Student: The target is an AMIN-like domain-containing protein from Solirubrobacterales.

Target sequence: MVKFLPKGLVVAVALLPAFTTAPKTASPRGDAALLYDATVGCHPTFDRFVIRARYSVPGYDVRYVGRIVAAPSGRPVSLLGTKRIRVAFNLAGGHNNVGTNLLAGILTPRCPNLVQVKETGDYEGTVSFGLGVRRMSGFRVFELTNPTRVVIDVAH

Starting minibinder: MSLAQRLREQADGLMAKLEKAIEKYADDPEAVSILKYIQELVAEIREKIAAAGDDEEALEDLEEDLENVQDNYQELMEKEARREQQ

Folding the sequences together gives this model.
Amino acid sequence: MVKFLPKGLVVAVALLPAFTTAPKTASPRGDAALLYDATVGCHPTFDRFVIRARYSVPGYDVRYVGRIVAAPSGRPVSLLGTKRIRVAFNLAGGHNNVGTNLLAGILTPRCPNLVQVKETGDYEGTVSFGLGVRRMSGFRVFELTNPTRVVIDVAH
Amino acid sequence: MSLAQRLREQADGLMAKLEKAIEKYADDPEAVSILKYIQELVAEIREKIAAAGDDEEALEDLEEDLENVQDNYQELMEKEARREQQ
């Protein structure tokens, strides 16, 4: 006979999304979000890009793409690495009330897979980033609270 | 010439440019570090081209990868040219 596993242990594992290469999307959870910080951490089995937000959780669309372009210009954006993930945050802005950009434009952590992040646009309610990666591995996207965060993990 | 042969020649050409750039910018350790990183990406692409054989879908994906790495090299060269003018 077993078999009681603690519910908290099982539930916590079951709540994390799987690593897959398929696109991940979500609708905004309320009014416009302010994105005020972007960071990358290199972890033993994945690399983590985190956006911090105020006021609401933004919508998002995260997917592998062939190339990254800047918005609104449409110019190609170069990124270290061989593959590209586009990250778009919808119903969001990344600047304060006088127009100062709150987000770092370029992060070059050279983690084992995620090697560079560039902000590629902050225009008409969409804030976008390009992620340069070394190989097309699975990724996952999830949200955290206190503070509000959208987390993108790219597997090694 | 086959797609595989063309991609192999393009990768070899980029590797030669990277070797010359490493020599040219030897007194800029950050540039050399990035150039060597780009060399690693090109070497991986060359291995994958050899492994792909005549698989056109794989070779077209590698063509895109090589274009991305070529862009990495070009952006760095433009950055270094601007630094020389300062």

Tutor: Every structure here, and every effect on binding, is a computational prediction rather than a measurement.

Student: What happens with Y37F, in the binder's second helix?

Tutor: Predicted affinity rises. Phe37 rests against the target's Val115 just as Tyr37 does, so the ring may simply suit this nonpolar spot better without a hydroxyl. No new contact accounts for the gain, and the binder's Asp71 even loses a backbone hydrogen bond to the target's Ser78. Y37F is carried forward.

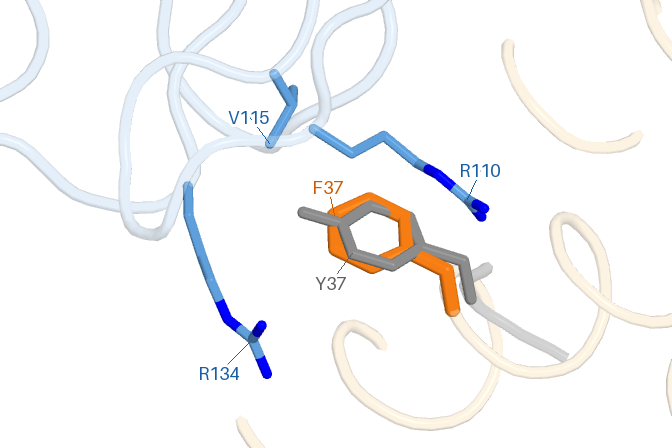
Y37F near the target's Arg110, Val115 and Arg134, with the old side chain gray, the new one orange and target residues blue. In every panel, a dashed line is a polar contact in that particular model; some don't hold up in repeat predictions, and the text doesn't count them.

Student: And L18A, in the first helix?

Tutor: The prediction is about level. Neither leucine nor alanine makes lasting contact with the target from there. The bond from the binder's Asp71 to Ser78 returns without evident benefit, and Leu18 stays.

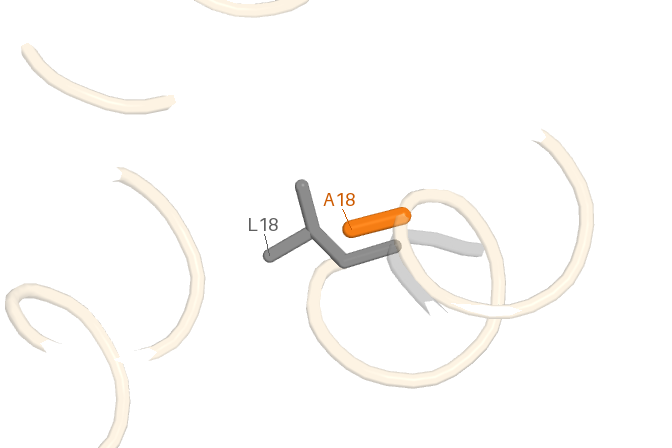
L18A, with no target residue close enough to draw.

Student: What about I34V with L41A, both in the second helix?

Tutor: That is a large predicted loss. Position 34 only grazes the target's Leu80 and Arg110 either way. Leu41, however, lies against the target's Gly81, Thr82 and Arg134, while alanine scarcely reaches Thr82. The binder's Asn72 also loses its bond to the Gly81 backbone. Removing leucine's bulk is the likelier cause, though the mutations are not separated.

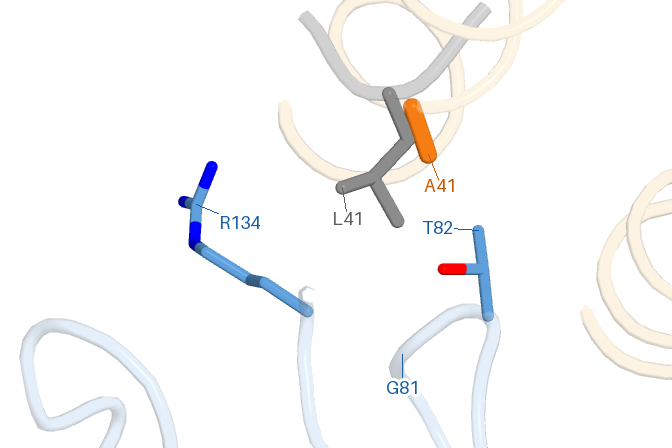
L41A beside the target's Gly81, Thr82 and Arg134.

Student: How does E75I, in the third helix, fare?

Tutor: It comes out far behind in the prediction. Glu75 forms a salt bridge with the target's Lys118, which isoleucine cannot do, and the mutant has no reliable placement on the target. That suggests the charge pair helps anchor this end of the helix.

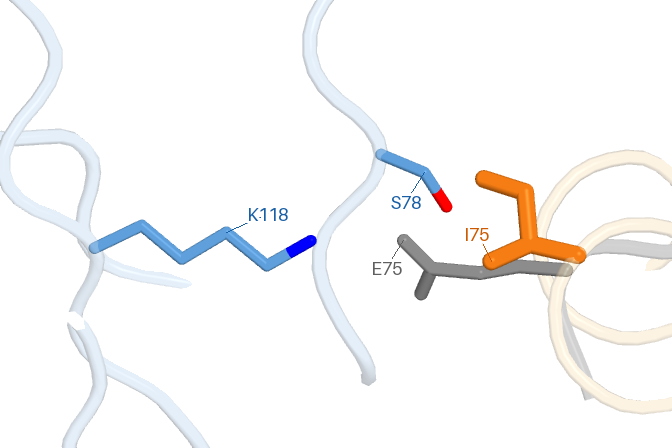
E75I laid onto the earlier pose, near the target's Ser78 and Lys118.

Student: Suppose we combine I34T and D65S.

Tutor: The pair brings a predicted gain. Threonine's hydroxyl turns the glancing contact of Ile34 into a hydrogen bond with the target's Arg110, although the binder's Ser33 loses a backbone bond there. In the third helix, Ser65 stays against the target's Thr82 and replaces aspartate's salt bridge to Lys83 with a hydrogen bond. Lys83 also picks up the binder's Glu64 and the backbone of Asp61, while the binder's Asn68 bonds to the target's Arg84. The richer polar network may explain the gain, but neither mutation can take sole credit. Both are kept.

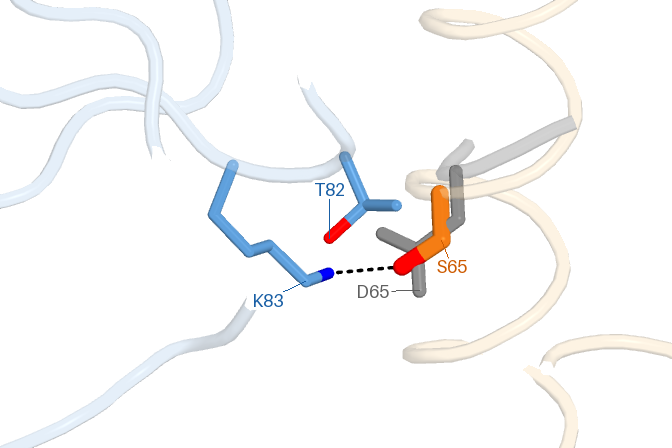
D65S beside the target's Thr82 and Lys83.

Student: And D71E with A81E, in the third helix?

Tutor: Predicted affinity hardly moves. Glu71 makes the same salt bridge with the target's Arg84 as Asp71, so either length of acid seems to serve. The binder's position 81 stays clear of the target. Neither mutation is adopted.

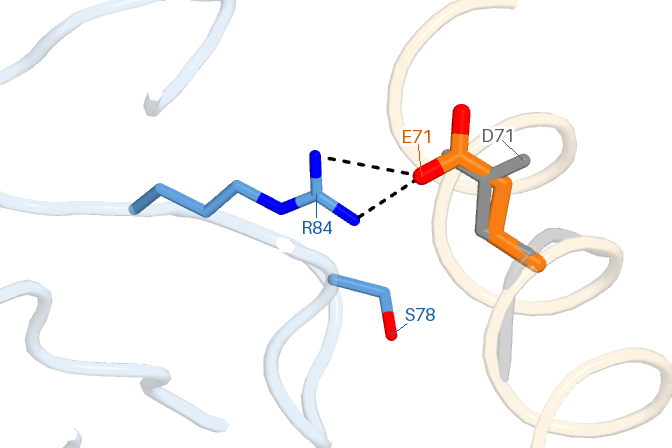
D71E near the target's Ser78 and Arg84.

Student: What do E40M, N72F and E75Y do together?

Tutor: Predicted affinity falls steeply. Met40 touches the target's Arg134 but cannot keep glutamate's salt bridge. Phe72 lies against the target's Leu80 and Thr108, giving up asparagine's hydrogen bonds to the backbone of Leu79 and Gly81. Tyr75 abandons Lys118 and finds no lasting partner. The binder shifts, pulling its Leu41 off Gly81 and Thr82. Nonpolar contact seems a poor substitute for these polar links, though the blame cannot be divided.

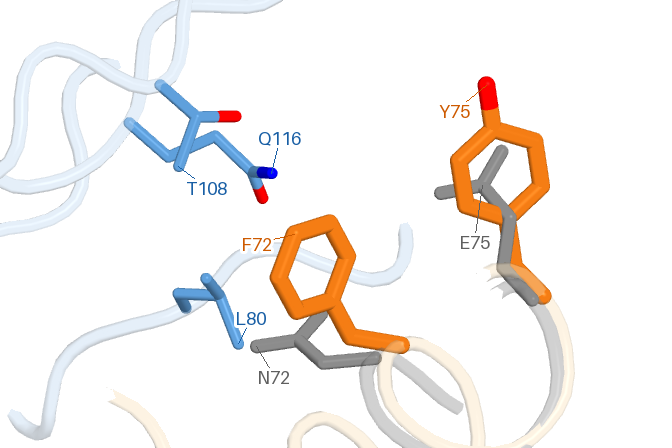
N72F and E75Y near the target's Leu80, Thr108 and Gln116, with the old binder laid onto the new pose.

Student: What if F37Y puts the tyrosine back?

Tutor: The mutant falls far behind in the prediction, with no dependable pose. Only a hydroxyl is added to the ring beside the target's Val115, and burying it may be costly. Yet the starting design docks with Tyr37, so the penalty apparently depends on the rest of the binder, which now includes Thr34 and Ser65.

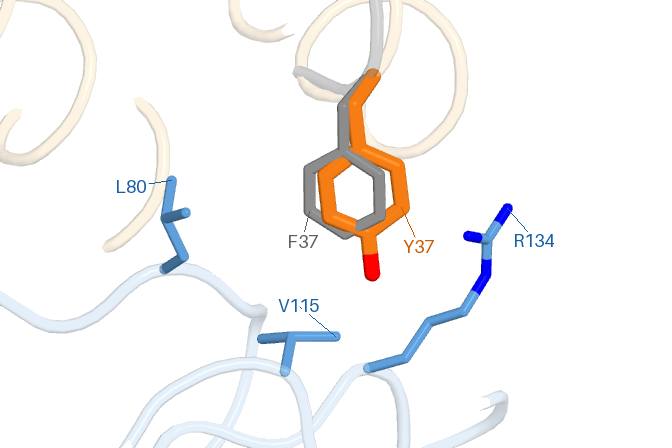
F37Y laid onto the earlier pose, near the target's Leu80, Val115 and Arg134.

Student: How about E44D, in the second helix?

Tutor: It is roughly a tie in the prediction. The shorter acid still forms the salt bridge with the target's Arg134, and the binder's Asn68 loses its hydrogen bond to Arg84 at no clear cost. The best design so far is unchanged.

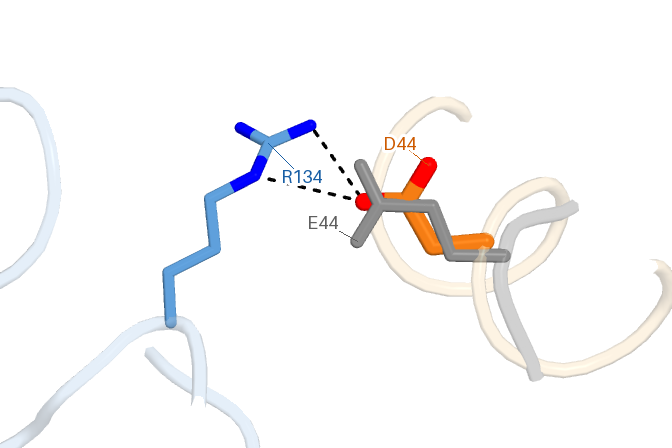
E44D beside the target's Arg134.

Student: And E44D together with K48D and D61S?

Tutor: This mutant comes out ahead in the prediction, and all three mutations are carried forward. Asp44 again pairs with the target's Arg134. Ser61, in the third helix, keeps the backbone bond to the target's Lys83 and swaps a salt bridge for a side-chain hydrogen bond. Position 48 has no stable contact before or after, but turning lysine into an acid may suit a site so rich in positive charge. Since E44D alone is neutral, the gain probably involves K48D, D61S or both.

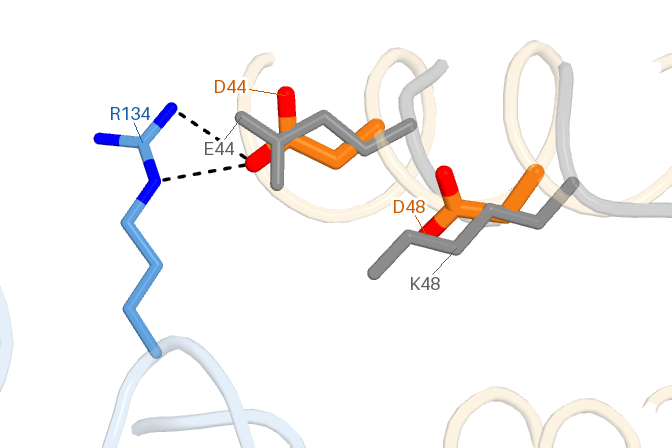
E44D and K48D near the target's Arg134.

Student: What comes of F37W, I38T and N68A?

Tutor: A heavy predicted loss. Trp37 touches the target's Leu80, Arg110 and Val115, as Phe37 now does, but Thr38 loses isoleucine's faint contact with Leu80. Alanine cannot make Asn68's hydrogen bond to the target's Thr82 backbone. The binder docks differently, with Ala68 over Ser78, Leu79 and Leu80. The larger ring or the missing bond could each be responsible.

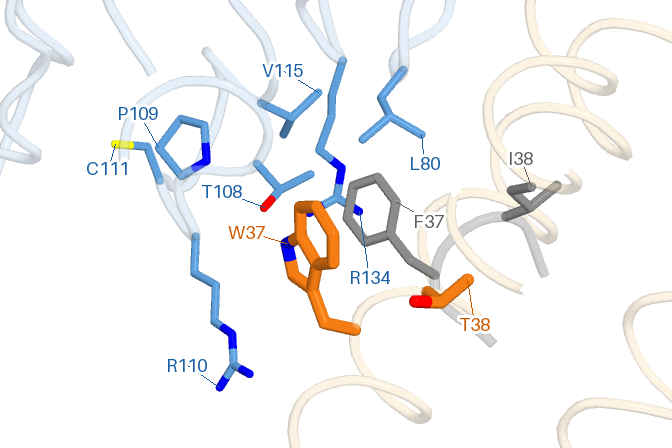
F37W and I38T among target residues including Leu80, Arg110, Val115 and Arg134.

Student: The site is positively charged, so what about T34D with N68D?

Tutor: Predicted affinity drops sharply. Asp34 does form a salt bridge with the target's Arg110, but the binder takes a different pose. Asp68 leaves the target's Thr82 and Arg84 and bonds to Ser78 and the Leu79 backbone instead. Asparagine can donate a hydrogen bond and charged aspartate cannot, which may matter at Thr82. Both mutants that replace Asn68 dock differently, although each carries other mutations.

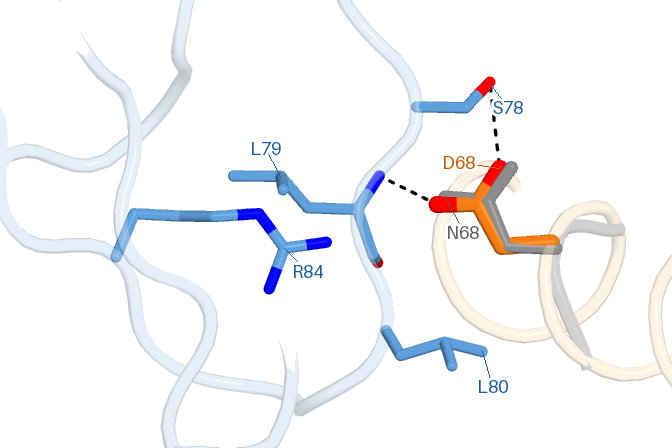
N68D near the target's Ser78, Leu79, Leu80 and Arg84, with the old binder laid onto the new pose.

Student: What does F37P do?

Tutor: It causes a large predicted loss, and no convincing complex emerges. Proline removes the ring that covers the target's Leu80, Arg110 and Val115. It also lacks the backbone hydrogen a helix needs, so it may distort the binder's second helix.

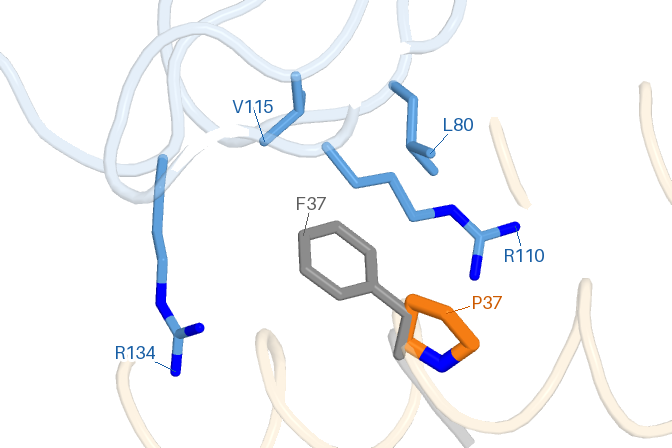
F37P laid onto the earlier pose, near the target's Leu80, Arg110, Val115 and Arg134.

Student: And F37W with L41V and V69I?

Tutor: That combination lands far behind in the prediction, and its pose is too uncertain to read contacts from. In the best design so far, Phe37 and Leu41 form a nonpolar patch, with Leu41 and the third helix's Val69 both touching the target's Thr82. Enlarging positions 37 and 69 while shrinking 41 plausibly spoils the fit.

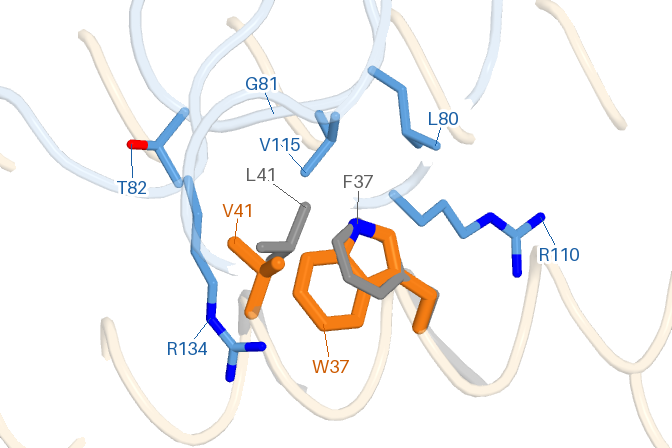
F37W and L41V laid onto the earlier pose, near target residues including Leu80, Thr82, Val115 and Arg134.

Student: How do I38V, N72Q and E75Y fare?

Tutor: They give a predicted loss. Val38 brushes the target's Leu80 as isoleucine does. The longer Gln72 keeps the bond to the target's Leu79 backbone but trades Gly81 for Ser78. Tyr75 leans on Ser78 without a salt bridge to Lys118, and the binder's Asp71 loses its bridge to Arg84. Those missing charge pairs may explain the decline. It is milder than with the mutant carrying Phe72, perhaps partly because glutamine still bonds to the loop.

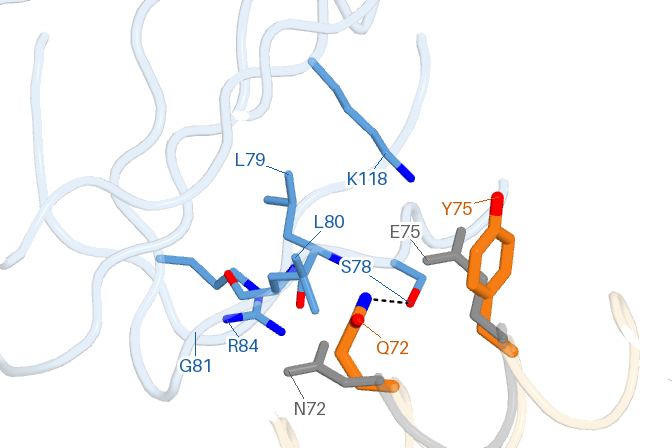
N72Q and E75Y near the target's Ser78 to Gly81 loop, Arg84 and Lys118.

Student: What about L41F, D44L and E75Y?

Tutor: Predicted affinity falls a long way, and the binder finds no trustworthy position. Leu44 and Tyr75 remove the acids that pair with the target's Arg134 and Lys118, while Phe41 may be too bulky against Gly81 and Thr82. Any of these could contribute.

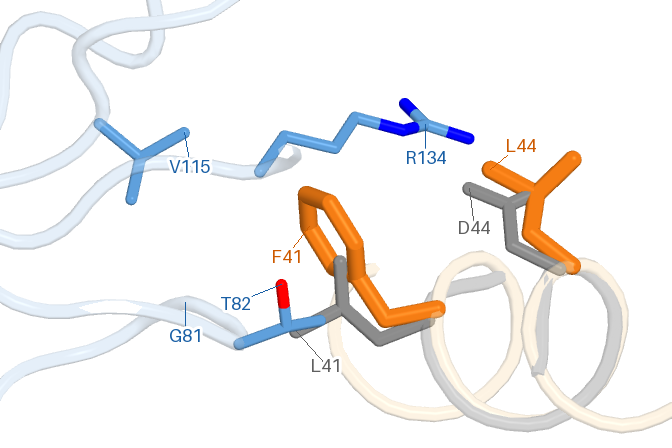
L41F and D44L laid onto the earlier pose, near the target's Gly81, Thr82, Val115 and Arg134.

Student: And E40P with D71I?

Tutor: The predicted loss is large. Pro40 only skims the target's Arg134 and Ile71 makes no lasting contact, so the salt bridges to Arg134 and Arg84 from these positions disappear. Proline may also bend the second helix. The binder shifts, and its Leu41 slides from Gly81 and Thr82 onto Leu80 and Val115.

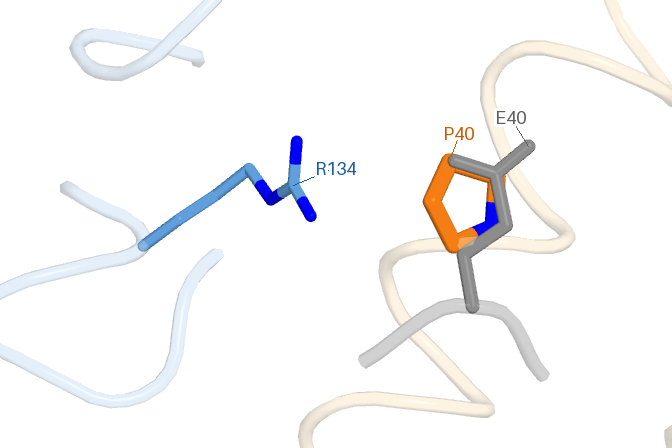
E40P beside the target's Arg134.

Student: Which design is best overall?

Tutor: The one carrying I34T, Y37F, E44D, K48D, D61S and D65S. It comes out far ahead of the start in the prediction, with a confidently modelled interface.

Final sequence: MSLAQRLREQADGLMAKLEKAIEKYADDPEAVSTLKFIQELVADIREDIAAAGDDEEALESLEESLENVQDNYQELMEKEARREQQ

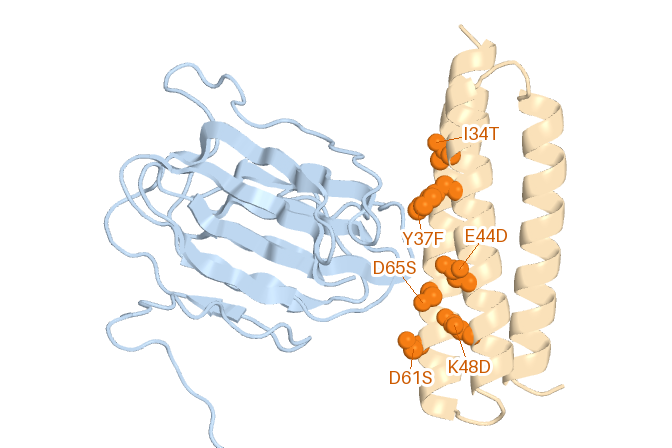
The final complex, with the target pale blue, the binder pale orange and side chains that differ from the start as orange spheres.

Student: So what does this target want from a binder?

Tutor: The predictions favor a snug nonpolar center surrounded by polar partners, presented on the binder's second and third helices. In the center, Phe37 covers the target's Leu80, Arg110 and Val115, Leu41 fits against Gly81 and Thr82, and Val69 adjoins Thr82. The binder's Asn68 and Asn72 hydrogen bond to the target's backbone between Leu79 and Thr82.

Around these, the predictions favor acids facing the target's positive charges: binder positions 40 and 44 for Arg134, 64 for Lys83, 71 for Arg84 and 75 for Lys118. Either acid serves at 44 and 71. Small hydroxyl side chains appear to suit the remaining polar spots, with Ser33 and Thr34 at Arg110, and Ser61 and Ser65 at Lys83.

They disfavor tyrosine or proline at 37 and isoleucine at 75. On the weaker evidence of combined mutations, they also argue against tryptophan at 37, resizing Leu41, replacing either asparagine, putting proline at 40, or exchanging the salt-bridging acids for hydrophobic residues.